# Side-chain changes in a minibinder against an ABM domain-containing protein

The target is a bacterial ABM domain-containing protein.

Target sequence: MAIAVLLEVQVKPEDVDAMKAFFKEILPDTRAYEGCLGIDVYGNMDDGANLVLYERWESRPHYEKYLAWRQETGVVEKLGSMLAGPPSIRYFDPVDA

Starting binder sequence: SEADAEFDGFAQELKDLIRGFDEAVAAGDPAAMAYLFAAPAQMGMIKRHVMDNPDAPEETRRKLREIVKEYREAFKRVAEYRQ

Predicted complex (target, then binder):
């Protein structure tokens, strides 16, 4: 059963546009990565520096292998350079509702 | 210096993340996996801080090289943990 991964970031206010451009640059490769079922990016309507990526993956191991690749290629460090504080990653099973 | 004090604060946060990883592994806590993302993100924040302070003294740049080495050692432990 597919899972959801929520990546939430608090971006430095001066870097919000750069972060959105960065996601536009890198997410096509994410969407093509083995096990990725899709990703949508949302902005918090009450705080434009707060962004959430709603990601769907075939499994948690698929996502963790992808994340390791992004860490190895320096993408996580680049993302971190635009953050005001630590990011959040949470993992969710579907719930029948 | 003021630049040194600011750098020291960012570097201390990374050291705290590395310590948190080691403690979570020793405790068998699955939360150890969270540090695999948080530590590289903090390294990004540290590097950005140095880039934003172009007149940073050589002492600050030396400290950056030291924390990079410490981070690499922590990442060797991460690779071992994943196996």
């Amino acid at each position: 059963m597919a899972i959801a991964v929520l990546l939430e970031v608090q971006v430095k206010p001066e870097d919000v546009d750069a972060m959105k451009a960065f996601f536009k640059e890198i997410l096509p490769d994410t969407r093509a990565y083995e096990g990725c079922l899709g990703i949508d990016v949302y902005g918090n309507m009450d705080d434009g520096a707060n962004l959430v990526l709603y990601e769907r993956w075939e499994s948690r191991p698929h996502y963790e292998k992808y994340l390791a690749w992004r860490q190895e290629t320096g993408v996580v460090e680049k993302l971190g350079s635009m953050l005001a504080g630590p990011p959040s990653i949470r993992y969710f099973d579907p719930v029948d509702a | 210096s003021e630049a040194d004090a600011e750098f020291d604060g960012f570097a201390q946060e990374l050291k705290d993340l590395i310590r948190g990883f080691d403690e979570a592994v020793a405790a068998g806590d699955p939360a150890a996996m969270a540090y695999l993302f948080a530590a590289p993100a903090q390294m990004g924040m540290i590097k950005r801080h140095v880039m934003d302070n172009p007149d940073a003294p050589e002492e600050t740049r030396r400290k950056l090289r030291e924390i990079v080495k410490e981070y690499r050692e922590a990442f060797k432990r991460v690779a071992e943990y994943r196996q």

All structures and binding outcomes here are computed predictions, and none comes from an experiment.

## 1. R48Q

What happens when R48, on the binder's second helix, becomes glutamine? The mutant scores far below the starting design, which remains the parent sequence. R48 forms a salt bridge with target D15, rests against target S81 and hydrogen-bonds to its backbone, although it also lies near the positive target K12. Glutamine is shorter and neutral, and the mutant has no reliably predicted pose. Arginine's contacts seem to outweigh any repulsion.

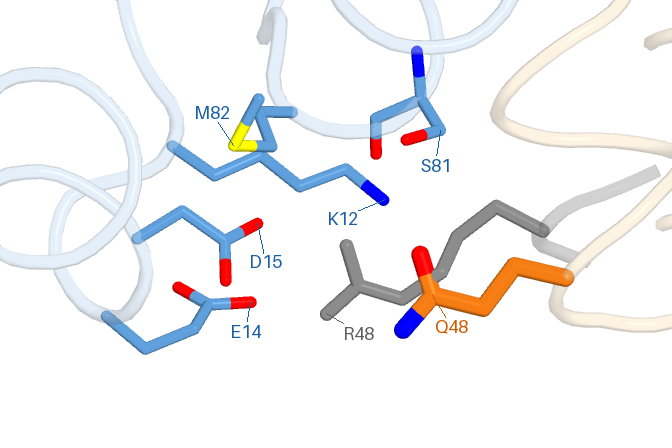
R48Q laid onto the parent's pose, with the old side chain gray, the new one orange and target K12, E14, D15 and S81 blue. Throughout, dashed lines are the polar contacts of just the one model drawn; only those that persist from model to model count as bonds in the text.

## 2. P40M + G44K + K47N

How does the binder's second helix take P40M + G44K + K47N? This mutant scores far below the parent sequence. In the parent, binder P40 sits against target Q71 and V76, binder G44 grazes target E77, G80 and S81, and binder K47 pairs with the charge of E77. The mutant cannot be placed with confidence. Crowding at position 44 and a lost salt bridge are both plausible causes.

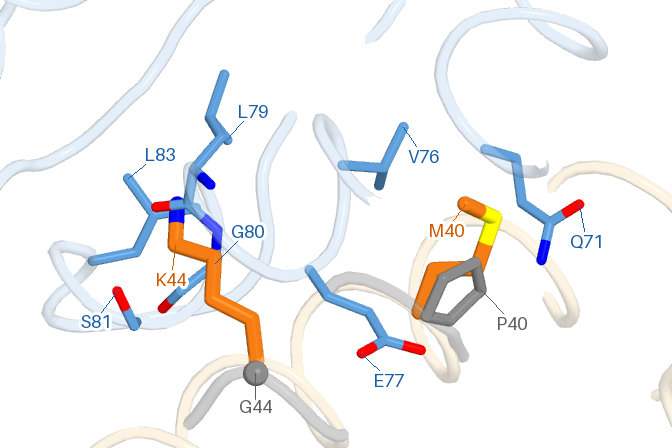
G44K and P40M laid onto the parent's pose, near target Q71, V76, E77, G80 and S81.

## 3. L36A + F37L + R48E

What about two smaller side chains and a reversed charge, L36A + F37L + R48E? The combination scores far below the parent sequence, with no dependable pose. Binder L36 only brushes target Q71, but binder F37 fills a hydrophobic patch made of target L7, L67, V76, P87 and I89. Leucine would probably cover less of it, while glutamate at 48 would face the negative target D15. Either could hurt.

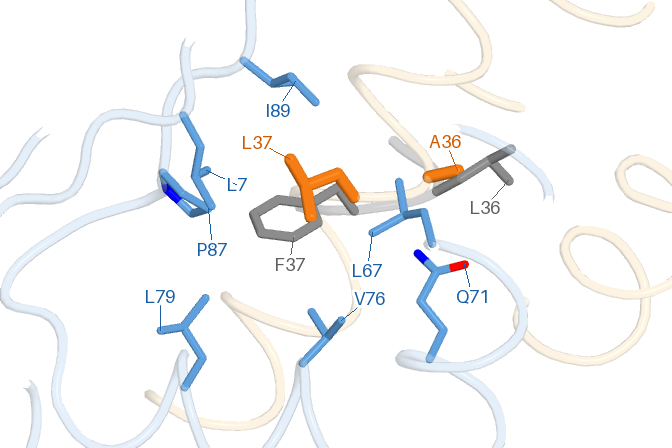
F37L and L36A beside target L7, L67, Q71, V76, P87 and I89.

## 4. R48M

Can methionine stand in for the binder's R48? R48M scores far below the parent sequence, and its placement is uncertain. Methionine is long and flexible like the stem of arginine, but it offers neither a charge for target D15 nor a hydrogen-bond donor for the backbone of target S81. Packing alone appears insufficient here.

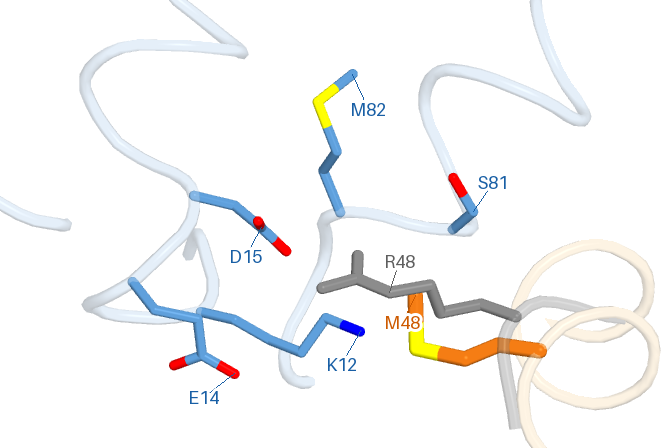
R48M beside target K12, E14, D15, S81 and M82.

## 5. R48W

How does a large aromatic side chain, R48W, fare at the same binder position? It too scores far below the parent sequence, and no clear binding mode emerges. Tryptophan brings a broad surface and a hydrogen-bond donor, but its rigid, neutral ring cannot make the salt bridge to target D15. Size is apparently no substitute.

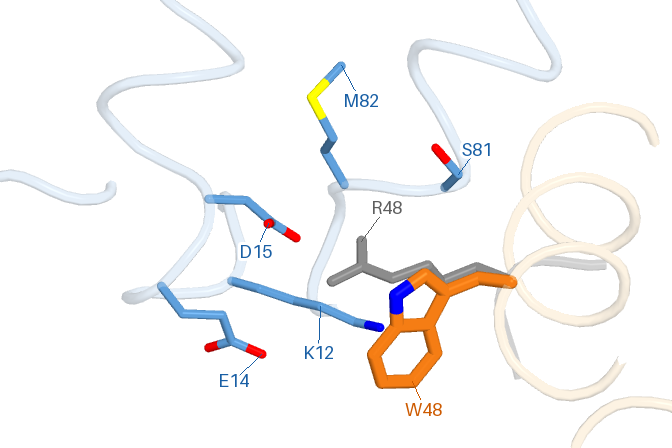
R48W laid onto the parent's pose, with target K12, E14, D15 and S81.

## 6. R48M + F75Y + R82Y

What if R48M comes with tyrosines on the binder's third helix, as R48M + F75Y + R82Y? The mutant scores far below the parent sequence and has no trustworthy pose. In the parent, binder F75 leans on target Q71 and binder R82 on target A68. Since R48M alone causes a large drop, we learn only that the tyrosines do not rescue it.

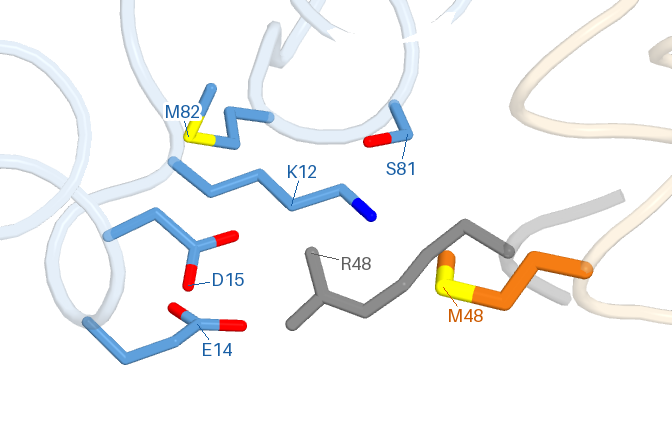
R48M among target K12, E14, D15, S81 and M82.

## 7. M45E

What does a negative charge do at M45, on the binder's second helix? M45E scores far below the parent sequence. The methionine lies across target G80, L83 and G85, a surface of backbone and nonpolar side chain. The mutant's contacts cannot be read reliably, but glutamate would probably have to shed water there with little in return.

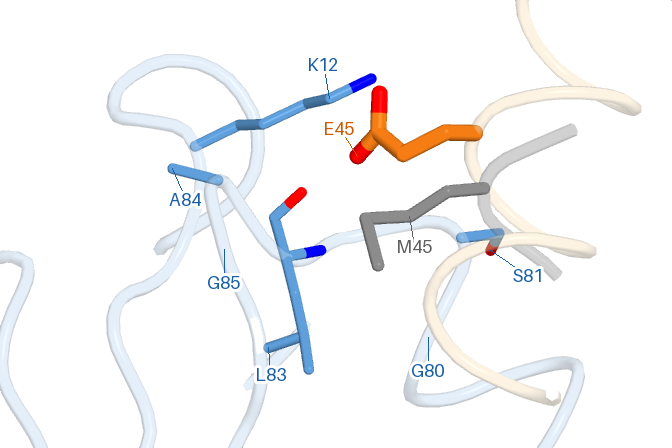
M45E laid onto the parent's pose, near target K12, G80, L83 and G85.

## 8. F75M

Does it matter if F75M swaps a ring for a flexible chain on the binder's third helix? The mutant scores far above the parent sequence and takes its place. Where F75 presses on target Q71, M75 only skims it. Elsewhere, binder L36 now meets target A68, binder R82 gains a salt bridge to target E72, and the unfavorable charge approach between binder R48 and target K12 disappears. Removing the ring may let the helices settle more comfortably on the target.

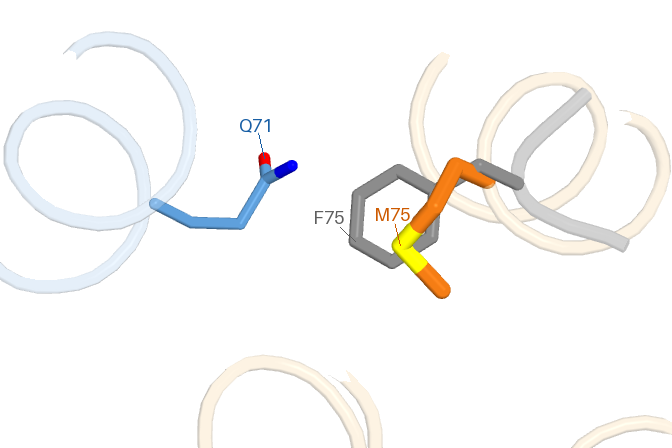
F75M next to target Q71.

## 9. F37Q + L64N

With M75 carried forward, what comes of two polar changes, F37Q + L64N? The pair scores far below the parent sequence. Binder Q37 gives up the hydrophobic patch, touches and hydrogen-bonds to target Y91, and makes a backbone hydrogen bond with target Q71. Despite some gains elsewhere, binder M33 and L36 leave target E64 and A68, and binder Y71 loses its hydrogen bond to target E77. Binder position 64, on the third helix, has no stable target contact in either form, so L64N might act through the binder's own fold.

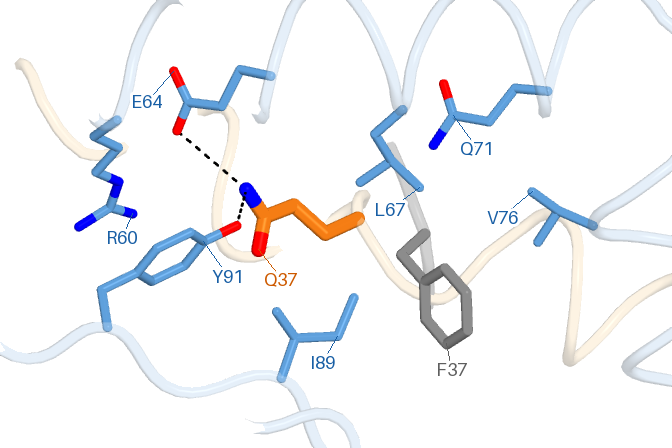
F37Q with target E64, L67, Q71, V76, I89 and Y91.

## 10. L36G + F37Q

And if the glutamine has a different partner, as in L36G + F37Q? This mutant scores below the parent sequence. Binder G36 loses the leucine's contact with target A68 and only grazes target Q71. Binder Q37 retains target L67 from the old patch and makes a backbone hydrogen bond with Q71. Binder R82 also bonds to Q71, while binder M33 leaves target E64. The new polar contacts may not repay the lost hydrophobic packing.

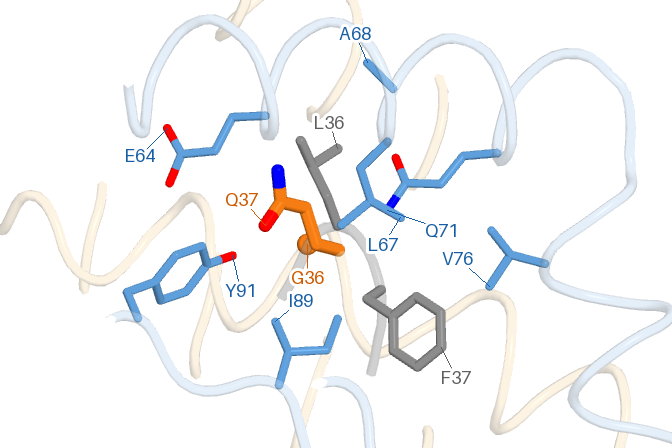
F37Q and L36G near target E64, L67, A68, Q71 and Y91.

## 11. F37Y + A41N + R48K

How do F37Y + A41N + R48K, all on the binder's second helix, compare? Together they score far below the parent sequence, leaving the pose unresolved. In this parent, binder R48 bridges to both E14 and D15 of the target, and lysine keeps the charge without arginine's forked tip. The other changes put polar groups where binder F37 meets the hydrophobic patch and binder A41 meets target P87. Any of them could contribute.

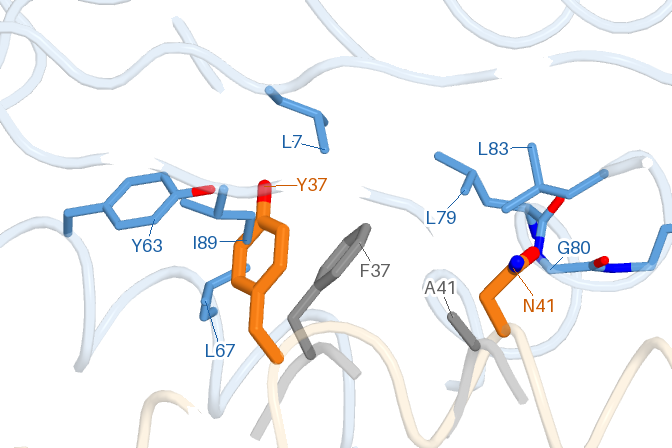
F37Y and A41N laid onto the parent's pose, near target L7, Y63, L67, L79 and I89.

## 12. M33I + M45I + R48A

Where does M33I + M45I + R48A land? It scores far below the parent sequence. Binder I33 still touches target E64, and binder I45 covers target G80, L83 and G85. Binder A48 stays against target S81 but loses arginine's salt bridges and hydrogen bond. Binder D52 picks up a salt bridge to target K12, while binder L36 leaves target A68. Given the single changes at 48, the missing arginine is the likeliest cause.

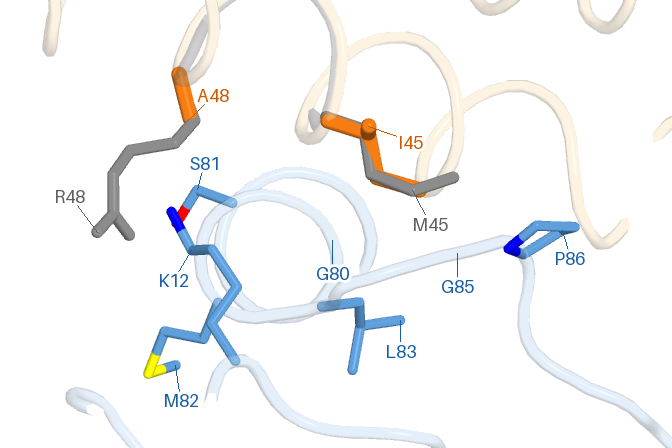
M45I and R48A beside target K12, G80, S81, L83 and G85.

## 13. L36G + A41F

What if bulk moves along the binder's second helix, with L36G + A41F? The mutant scores above the parent sequence, and both changes are carried forward. Where binder A41 reaches only target P87, F41 also reaches target V76 and L79. Binder F37 shifts away from target L7 and V76 toward target E64 and A68, and binder M33 loses E64. Binder G36 trades packing on A68 for a backbone hydrogen bond with target Q71. The new ring plausibly fills the hydrophobic patch better, although neither change is tested alone.

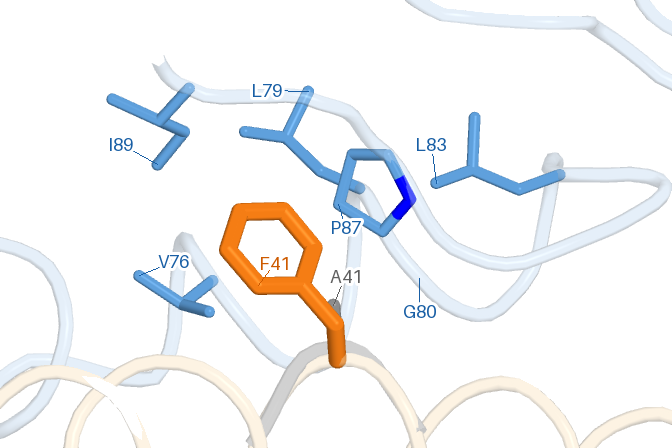
A41F among target V76, L79, L83, P87 and I89.

## 14. M33I

What does M33I do by itself on the binder's second helix? It scores about level with the parent sequence and is not kept. Binder M33 has no lasting target contact in this parent, whereas I33 rests on target E64. Meanwhile, binder R82 loses its salt bridge to target E72. The gain and loss may cancel, or both may matter little.

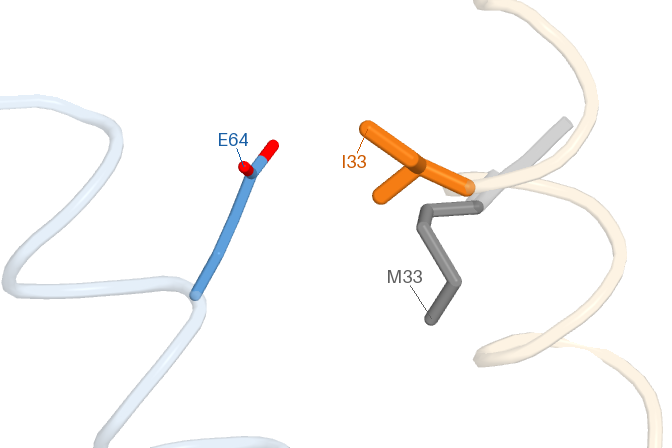
M33I next to target E64.

## 15. M43R + G44Y

How does the binder respond to M43R + G44Y, in the middle of its second helix? The mutant scores far below the parent sequence, with no convincing placement. Binder M43 lightly touches target E77, and binder G44 skims target E77, G80 and S81. Light contact need not mean spare room: glycine may be what lets the two helices approach so closely. Its role cannot be separated here from that of M43R.

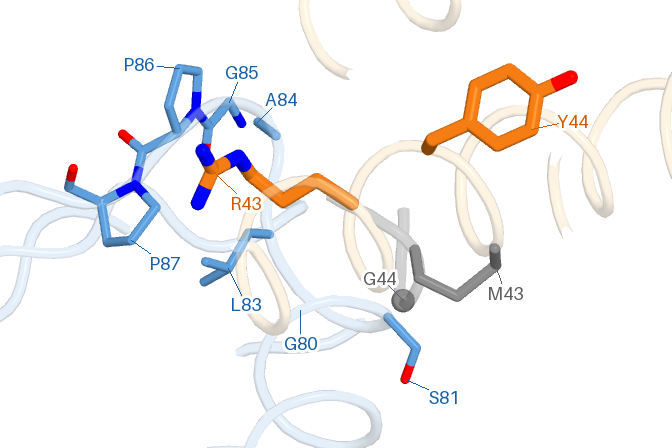
G44Y and M43R laid onto the parent's pose, near target G80, S81, L83, G85 and P87.

## 16. F37H + F41L + R48Y

What is the effect of F37H + F41L + R48Y? This set scores far below the parent sequence and yields no reliable complex. Histidine makes the binder's ring beside target E64, L67 and A68 more polar, and leucine offers less surface to target V76, L79 and P87. Tyrosine cannot form salt bridges with target E14 and D15, which may be enough to explain the drop.

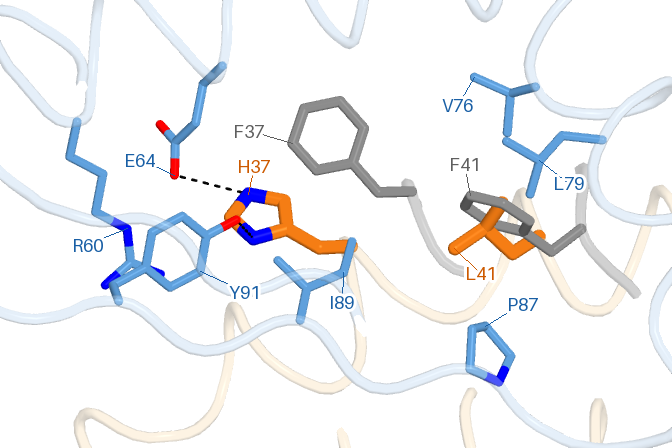
F41L and F37H with target E64, V76, L79, P87 and Y91.

## 17. F41L + G44S + Y71N

With R48 left alone, how does the binder handle F41L + G44S + Y71N? It scores far below the parent sequence, and its position on the target is unclear. Binder Y71, on the third helix, lies against target E77 and hydrogen-bonds to it, a reach that asparagine probably lacks. The mutant also shrinks the hydrophobic side chain at 41 and adds a side chain at 44, so the cause remains open.

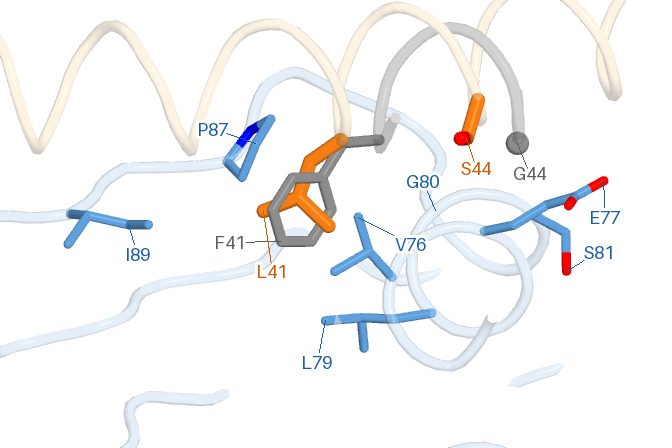
F41L and G44S beside target V76, E77, L79, G80, S81 and P87.

## 18. M33I + F37Q + M51E

What happens with M33I + F37Q + M51E, along the binder's second helix? The mutant scores above the parent sequence and becomes the new parent. Binder I33 meets target E64, and binder Q37 keeps contact with target L67 while hydrogen-bonding to target Y91. Binder R82 loses its salt bridge to target E72. Binder position 51 has no persistent target contact before or after, so contacts do not explain any effect of M51E.

Why does F37Q appear in a gain here, but in losses in mutants 9 and 10? Perhaps binder F41 now covers the hydrophobic patch, freeing position 37 for a polar role at its edge. The accompanying changes differ too, so the glutamine cannot be given the credit.

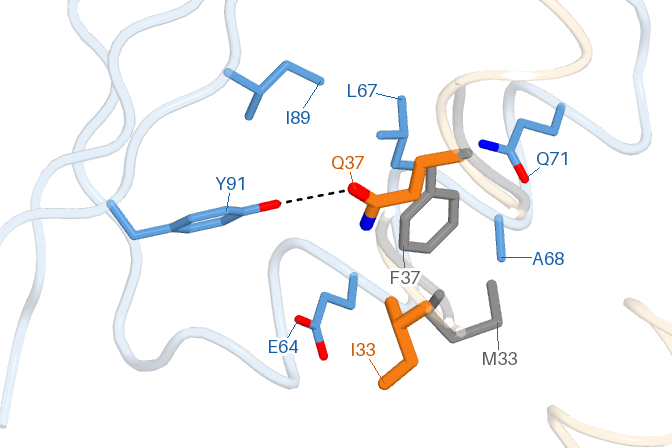
F37Q and M33I near target E64, L67, A68, Q71 and Y91.

## 19. G44S

What does G44S do alone on the binder's second helix? It scores far below the parent sequence and is dropped. Serine presses on target E77 and G80, which glycine only brushes. Binder M45 gains contact with target L83 and A84, but binder P40 and M43 come away from target V76 and E77, and the charge of binder R48 ends up close to that of target K12. Even a small side chain seems to nudge the helix out of position.

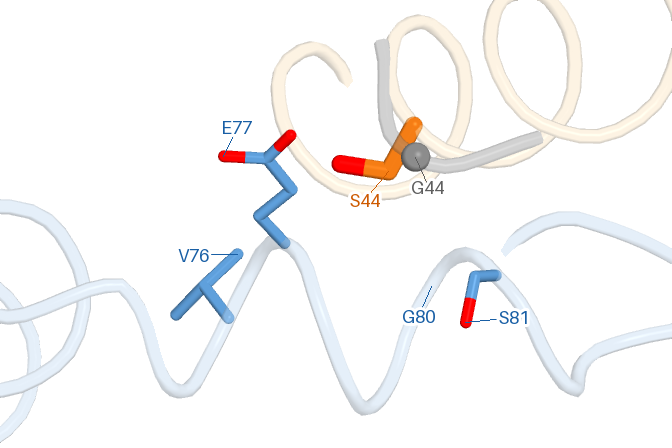
G44S beside target V76, E77, G80 and S81.

## The best design and what the target wants

Mutant 18 is the best design overall and scores far above the start in predicted binding, with a confidently modelled interface. It carries M33I + L36G + F37Q + A41F + M51E + F75M.

Final binder sequence: SEADAEFDGFAQELKDLIRGFDEAVAAGDPAAIAYGQAAPFQMGMIKRHVEDNPDAPEETRRKLREIVKEYREAMKRVAEYRQ

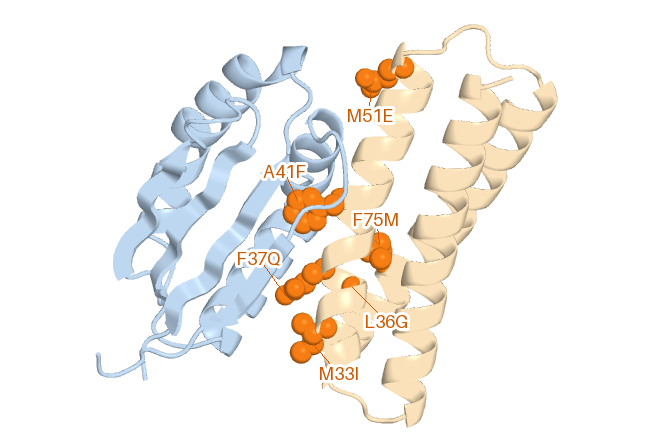
The whole final complex, with the target pale blue, the binder pale orange and the side chains that differ from the start as orange spheres.

The predictions favor an interface carried by the binder's second helix, with hydrophobic packing in the middle and polar contacts around it. They favor a large hydrophobic side chain on the target's nonpolar patch, supplied in the best design by binder F41 against target V76, L79, L83 and P87. Binder P40 and M45 add packing on either side. With F41 present, binder position 37 can be a glutamine that bonds to target Y91.

They also favor glycine at binder position 44 and arginine at 48, which engages target E14, D15 and the backbone of S81. Binder K47 and Y71 both hold target E77, though neither is tested alone. On the third helix, flexible methionine at 75 is strongly preferred to phenylalanine, whereas methionine and isoleucine serve about equally at 33 on the second.

The changes to avoid, by these predictions, are replacing binder R48, adding a side chain at 44, placing a negative charge at 45, and making 37 polar while nothing else fills the target's hydrophobic patch.